User: Suppose a small binder is to be improved against Regulator of CtrA degradation, RcdA, from Sphingomonas, one substitution at a time. What is this target, and where does the binder sit?
Target sequence: MDVPANGAMVHRRLIDSMYVEAMVLADEARAYFDQGGLAERAMLHPMARVVLSCESLKITTRLMHVIAWLLTQKAIDAGEMSAELADDPLRVLPAGPETEDDALATMPAGTQTLIRASIDLYRRAERMERSRSAPPAASPARAMFERLATRL
Starting binder sequence: GEEIISTEEPMILMEKTKKGTLFIAVFDEYGLEMEEISLEKAEEALEMLKELYPKSAEKIRELFEKVMSQ

Expert: RcdA is an adaptor protein best known for helping a bacterial protease destroy the cell-cycle regulator CtrA; the chain here may be only one domain of it. The site is mostly helical. One stretch runs from Asn6 to Glu21, another from Asp120 to Ser131, and a third from Pro140 to Ala149, with short loops beside it. Apolar side chains such as Val10, Leu14, Met128, Phe145 and Leu148 lie among many arginines. The 70-residue binder covers this surface with four strands and a helix. The structures and binding changes discussed here are a computational model's predictions, not observations.

User: Take E44L first. Where does this candidate stand relative to the parent in binding the target?

Expert: Ahead of it, by prediction, so E44L is carried forward. Position 44 is on the binder's helix. Glu44 rests against the target's Leu148; Leu44 keeps that contact and also reaches Arg151. A likely reason is that an apolar side chain suits Leu148 better than a charged one. Elsewhere, the binder's Met34 loses its contact with the target's Asn6.

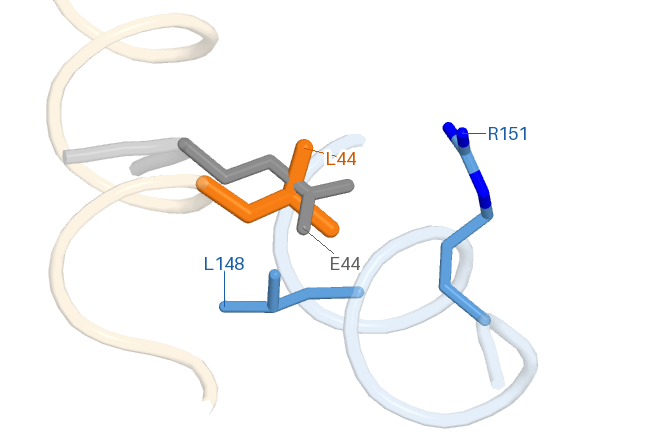
Close-up of E44L, with the old side chain in gray, the new one in orange and the target's Leu148 and Arg151 in blue. These views use one predicted model apiece and draw its polar contacts as dashes; the text follows the consensus of the predictions, so the two can differ.

User: Does L32V leave the binder's affinity intact?

Expert: Yes, affinity is predicted to stay about the same, and the parent is unchanged. Leu32, in the fourth strand, lies against the target's Val10. The shorter Val32 makes only marginal contact with Val10 and Leu14. The thinner contact would suggest a loss, so the contacts don't explain why the prediction is level.

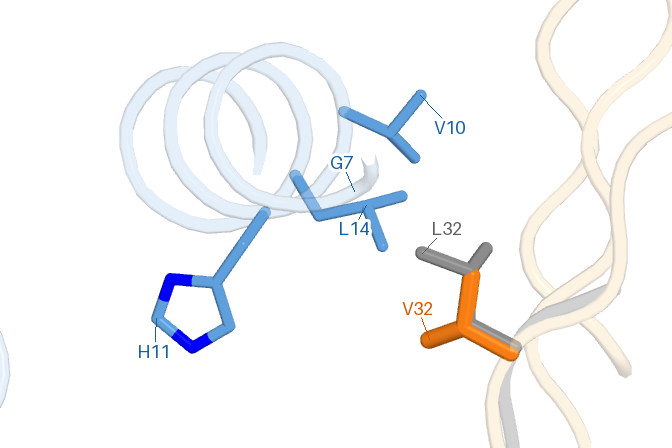
Close-up of L32V beside the target's Gly7, Val10, His11 and Leu14.

User: Is it true that F27E would leave binding to the target unaffected?

Expert: No, binding is predicted to rise, and F27E joins the parent. Phe27, in the third strand, touches the target's Leu14, Arg127, Met128 and Ser131. Glu27 still touches Leu14, and now forms a salt bridge with Arg127 as well as a hydrogen bond to it from its own backbone. The gain probably reflects the match between a negative side chain and a positive arginine. The binder's Met11 also picks up Met128, and its Lys18 picks up Asp2.

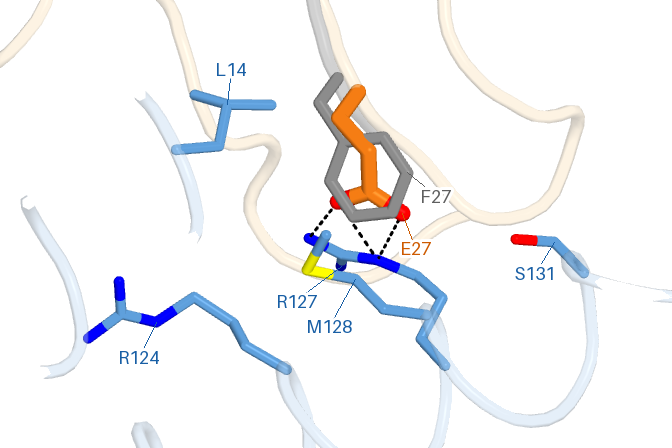
Close-up of F27E with the target's Leu14, Arg124, Arg127, Met128 and Ser131.

User: Judge the D28L candidate: does binding to the target drop?

Expert: Yes, it is predicted to drop by a large margin, so the parent keeps Asp28. This loop residue follows directly after Glu27 and sits at the edge of the target's Arg127. With Leu28, the model can't settle on a reliable placement, so there are no new contacts to interpret. One possible reason is the loss of a negative charge near an arginine.

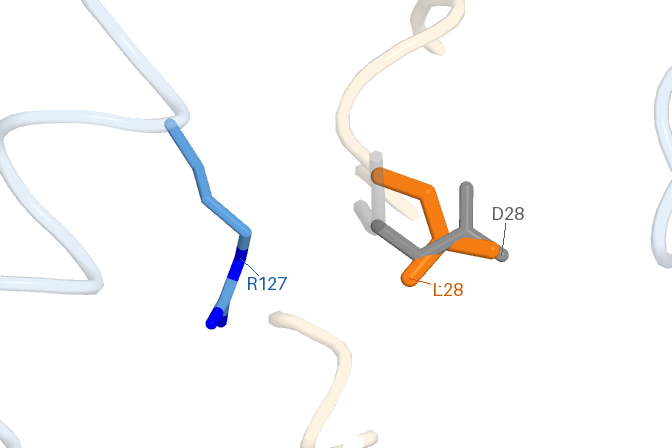
Close-up of D28L near the target's Arg127.

User: With P10V, does binding to the target get better or worse?

Expert: Better, most likely, and the parent now carries P10V too. Position 10 is in the second strand, and both Pro10 and Val10 of the binder come only marginally near the target's Arg127, so direct contact doesn't account for the gain. Valine generally suits a strand better than proline, which may help indirectly. The neighbors do shift: the binder's Ile4 now meets Leu14 and Ser17, and its Ser6 hydrogen-bonds to Arg124. In exchange, Glu9 loses a backbone hydrogen bond to Arg127, and Met11 loses Arg124.

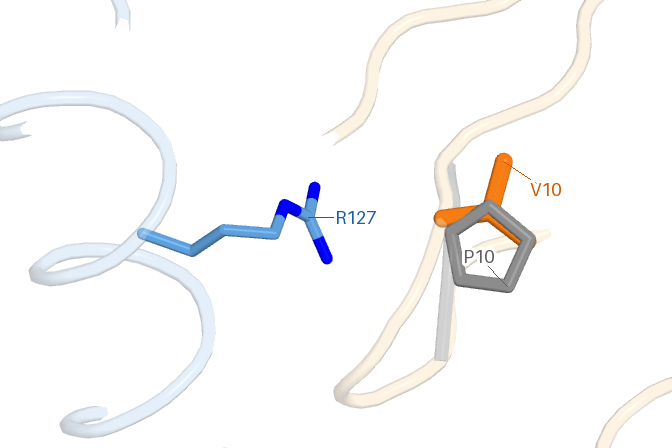
Close-up of P10V near the target's Arg127.

User: Does L13F improve binding, or is it a liability?

Expert: It's a liability in the predictions, so Leu13 stays. In the second strand, the binder's Leu13 touches two target residues, Arg13 and Leu14. Phe13 keeps the arginine but loses the leucine. The larger aromatic side chain probably fits this spot less well. A new contact between the binder's Ala25 and the target's Val10 doesn't make up for it.

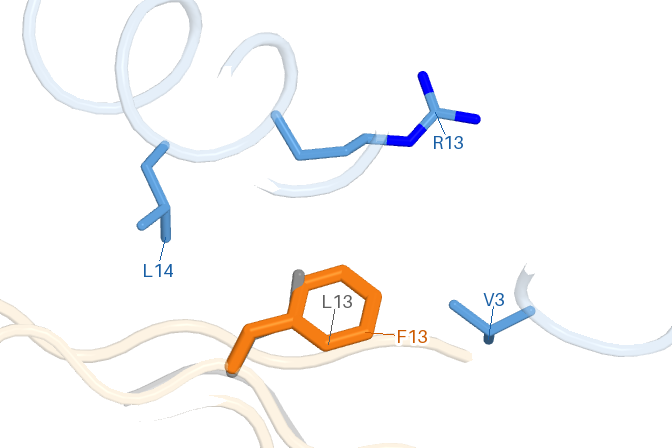
Close-up of L13F with the target's Val3, Arg13 and Leu14.

User: And E2A: where does it stand relative to the parent in binding the target?

Expert: Level with it, as far as the model can tell, and the parent is kept. Glu2, in a loop near the start of the binder, makes a salt bridge with the target's Arg13. Ala2 has no charge to offer and merely grazes that arginine. This salt bridge therefore seems to contribute little, perhaps because the binder's Glu15 can also pair with Arg13.

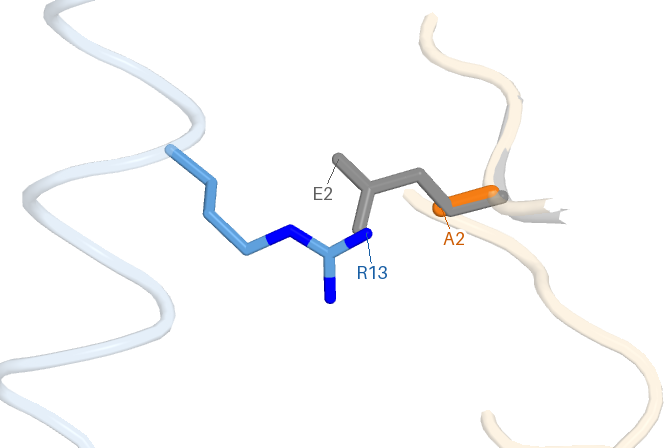
Close-up of E2A beside the target's Arg13.

User: Does A45S leave the affinity of the binder intact?

Expert: Yes, it is predicted to be essentially intact, and the parent doesn't change. Ala45 is on the helix, against the target's Leu148, and Ser45 keeps that contact. The two side chains are close in size, so the added hydroxyl group is apparently tolerated. The binder's Ser6 also gains a hydrogen bond from its backbone to Arg124, with no visible effect on the prediction.

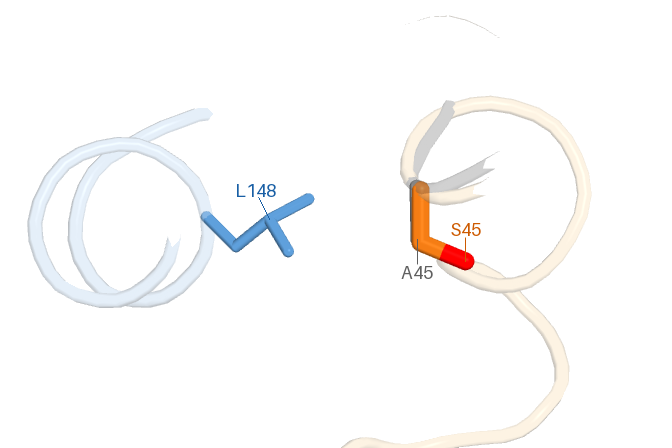
Close-up of A45S against the target's Leu148.

User: Position 28 again, this time with an aromatic. Is it true that D28F would leave binding unaffected?

Expert: No, binding is predicted to fall, and by a lot, so Asp28 remains in the parent. Asp28 lies at the margin of the target's Arg127, Ser131 and Ala141. Phe28 settles against Ser139 and Ala141, with a backbone hydrogen bond to Ser131. Meanwhile, the binder's Tyr30 loses Ser139 and Pro140, and its Leu32 loses His11. A new salt bridge between the binder's Glu29 and the target's Arg130 doesn't rescue the design. As with D28L, a larger apolar side chain replaces an acidic one near Arg127, which may be the shared problem.

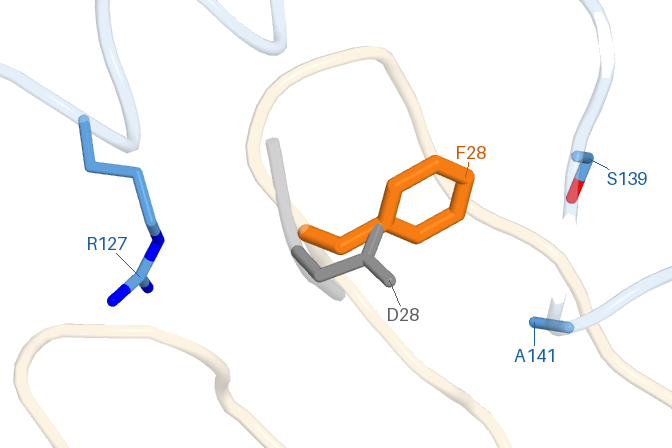
Close-up of D28F with the target's Arg127, Ser139 and Ala141.

User: Judge the E33R candidate: does binding to the target drop?

Expert: Yes, a drop is predicted, and the parent keeps Glu33. From the fourth strand, Glu33 forms a salt bridge with the target's Arg142 and touches Ser139, Ala141 and Phe145. Arg33 still touches Arg142 and Phe145, but the attraction has become a meeting of two positive charges, the likeliest reason for the loss. On the helix, the binder's Ala45 loses Leu148 while its Lys41 gains Arg151.

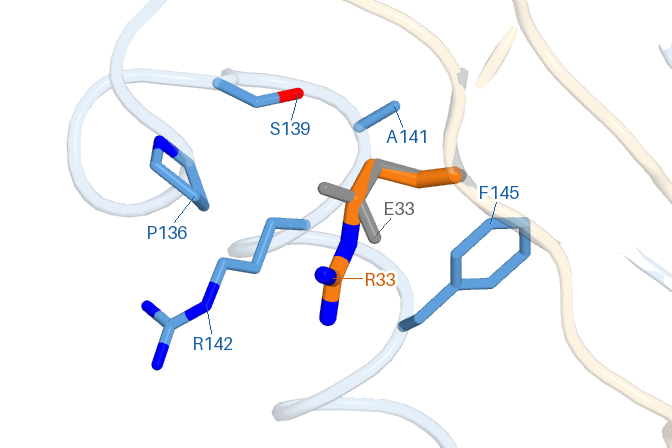
Close-up of E33R with the target's Pro136, Ser139, Ala141, Arg142 and Phe145.

User: With I4A, does binding to the target get better or worse?

Expert: Worse, most likely, and by a wide margin, so Ile4 stays. In the first strand, Ile4 rests on the target's Leu14 and Ser17. Ala4 is left with only a slight brush against Ser17. The simplest inference is that alanine is too small to fill the space. The binder's Ser6 also loses its contact with Arg124, while Phe23 gains Val3 and Leu44 gains Arg151.

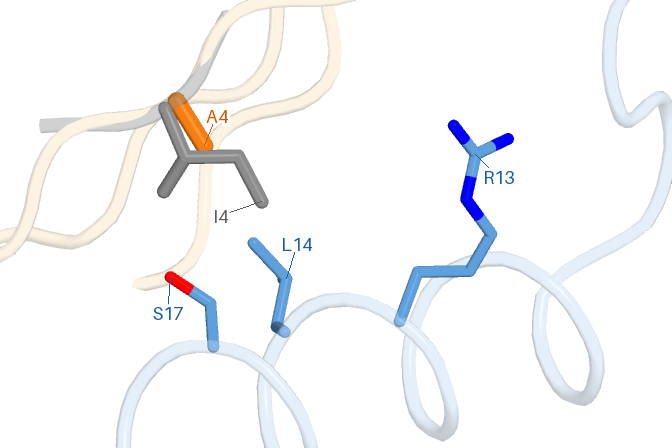
Close-up of I4A with the target's Arg13, Leu14 and Ser17.

User: Does I24R improve binding, or is it a liability?

Expert: It's a serious liability by prediction, and the parent is unchanged. Ile24, in the third strand, lies against the target's Phe145. For Arg24 the model gives no placement that can be trusted, so its contacts can't be read. The probable trouble is a charged side chain where an apolar one had faced an aromatic ring.

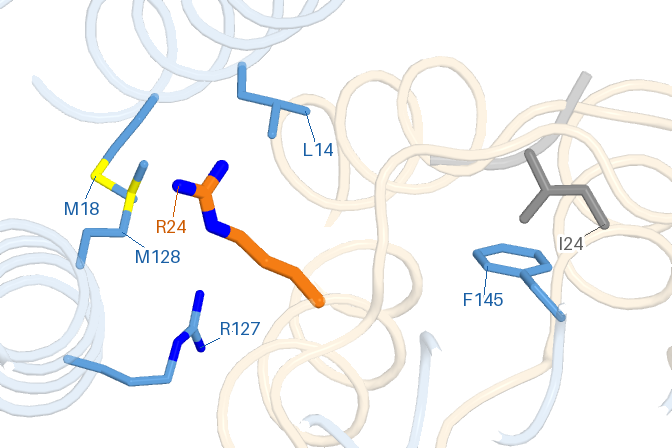
Close-up of I24R, laid onto the earlier design's pose, with the target's Leu14, Met18, Arg127, Met128 and Phe145.

User: Where does the L52V candidate stand relative to the parent in binding the target?

Expert: Roughly level, according to the model, so the parent stays as it is. Leu52, near the end of the helix, touches the target's Pro140 and Met144; the shorter Val52 retains only Met144. Keeping an apolar contact there may be enough. Farther away, the binder's Met48 gains Arg151 and its Leu32 loses His11.

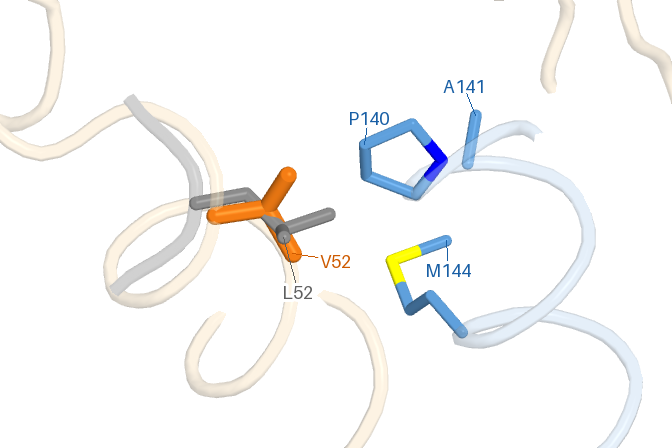
Close-up of L52V with the target's Pro140, Ala141 and Met144.

User: Back at position 44, does L44M leave the affinity intact?

Expert: Yes, the predicted affinity is about the same, and the parent keeps Leu44. Leu44 lies against the target's Leu148, and Met44 does too, while also touching Leu152. Both side chains are apolar and similar in size, which fits a level result.

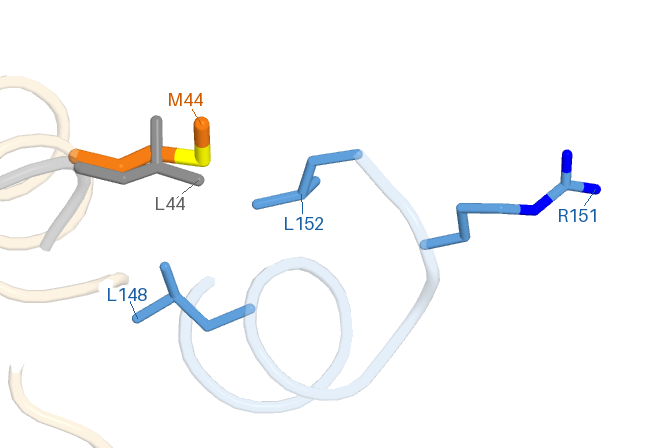
Close-up of L44M with the target's Leu148, Arg151 and Leu152.

User: Is it true that E9I would leave binding to the target unaffected?

Expert: No, it is expected to drop, so Glu9 is kept. This loop residue is only marginally close to the target's Arg127, and Ile9 is no closer. The contacts themselves show little reason for the loss, though giving up a negative charge near an arginine may contribute. The binder's Leu52 gains Ala141, without a predicted benefit.

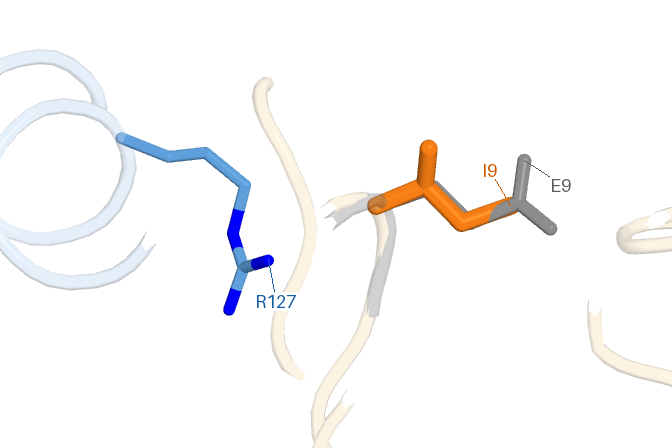
Close-up of E9I near the target's Arg127.

User: Judge the V26I candidate: does binding to the target drop?

Expert: No, it is predicted to hold steady, and the parent is unchanged. Val26, in the third strand, touches the target's Ala141 and Phe145, and so does Ile26. The extra bulk is apparently tolerated but adds no new partner. On the helix, the binder's Lys41 gains a side-chain hydrogen bond to the backbone of Ala149, and both Leu44 and Met48 reach Arg151, yet the prediction doesn't move.

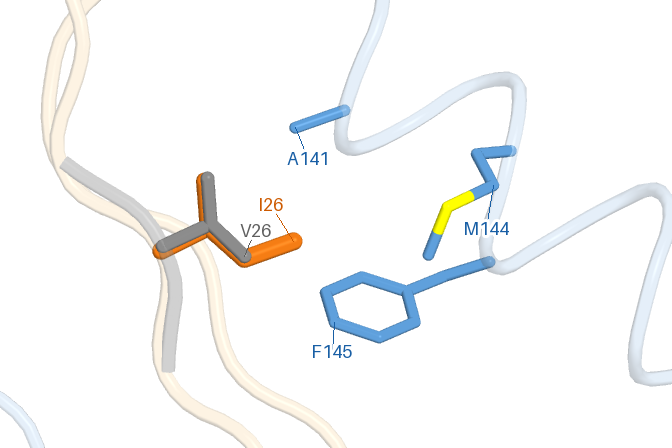
Close-up of V26I with the target's Ala141, Met144 and Phe145.

User: With A25K, does binding to the target get better or worse?

Expert: Worse, most likely, and the predicted loss is large, so Ala25 stays. Ala25, in the third strand, only skims the target's Val10. Once Lys25 is in place, the model offers no dependable arrangement to inspect. A long, charged side chain is probably a poor neighbor for apolar Val10.

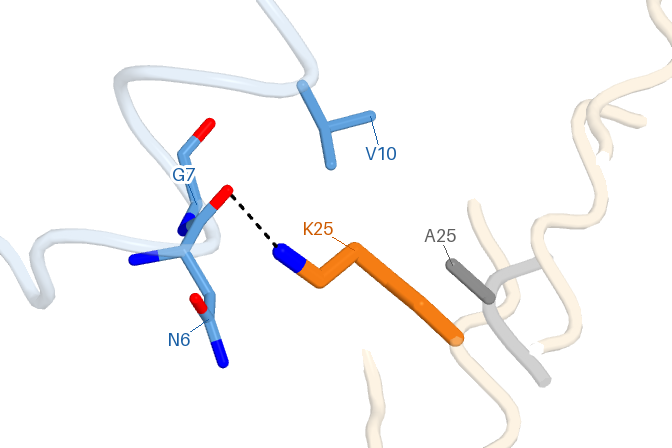
Close-up of A25K with the target's Asn6, Gly7 and Val10.

User: Does S6W improve binding, or is it a liability?

Expert: It's a liability, with a large predicted loss, and Ser6 remains. In the first strand, Ser6 touches the target's Arg124 and hydrogen-bonds to it. Trp6 gives up that hydrogen bond but touches Leu14, Met18, Arg124 and Met128. More contact at one position doesn't mean better binding here: the binder's Ile4 loses Ser17 and its Met11 loses Met128, perhaps because the bulky ring crowds them. Two other changes look harmless or helpful, as Glu8 no longer sits near the like-charged Asp120 and Ala25 gains Val10.

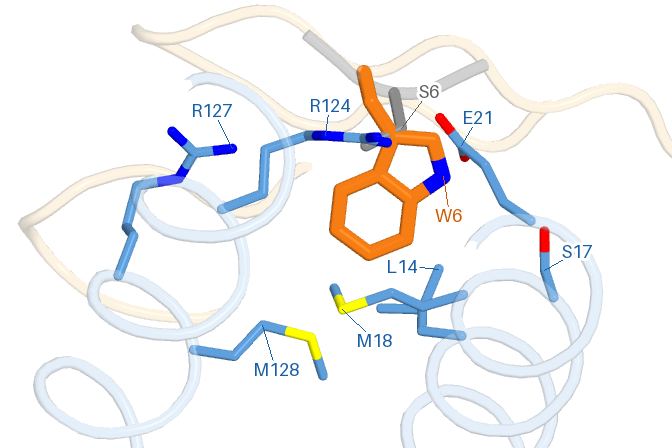
Close-up of S6W with the target's Leu14, Ser17, Met18, Glu21, Arg124, Arg127 and Met128.

User: Which design is the overall best, then?

Expert: It is the starting binder with E44L + F27E + P10V, predicted to bind far better than the start.
Best design sequence: GEEIISTEEVMILMEKTKKGTLFIAVEDEYGLEMEEISLEKAELALEMLKELYPKSAEKIRELFEKVMSQ

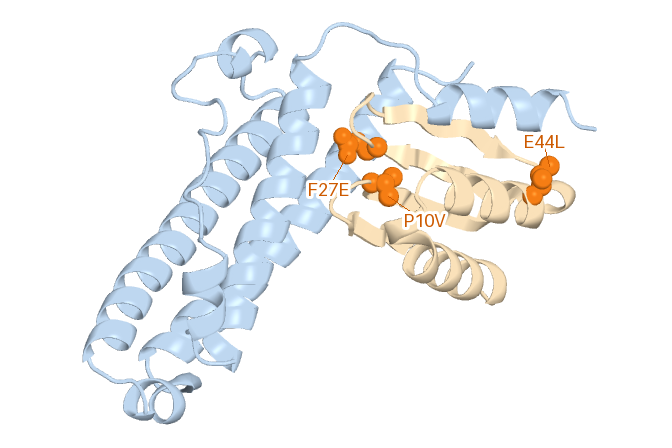
The whole final complex, with the target in pale blue, the binder in pale orange and the side chains that differ from the start as orange spheres.

User: What does this target want from a binder?

Expert: The predictions favor apolar side chains facing the target's apolar patches and acidic ones facing its arginines. Ile4 needs enough bulk to reach Leu14 and Ser17, since alanine falls well short. Leu13 suits Arg13 and Leu14 better than phenylalanine does. Ile24 should stay apolar against Phe145, at least in preference to arginine. On the helix, position 44 favors leucine or methionine over glutamate beside Leu148.

Among the charged positions, Glu27 pairs with Arg127 and Glu33 with Arg142. Asp28 and Glu9 are also worth keeping near Arg127, although their contacts are slight and the reason is less certain. Not every salt bridge matters equally, as Glu2 can become alanine at little predicted cost.

Ser6 is best left small and polar beside Arg124, and Ala25 is better small than replaced by lysine. Valine at position 10 is favored over proline, probably through an indirect effect. There is some freedom at positions 26, 32, 45 and 52, where the modest changes tried are predicted to be neutral.

What to avoid is positive charge at positions 24, 25 and 33, and large aromatic rings at 6, 13 and 28. A new contact is not enough if it costs the neighbors theirs.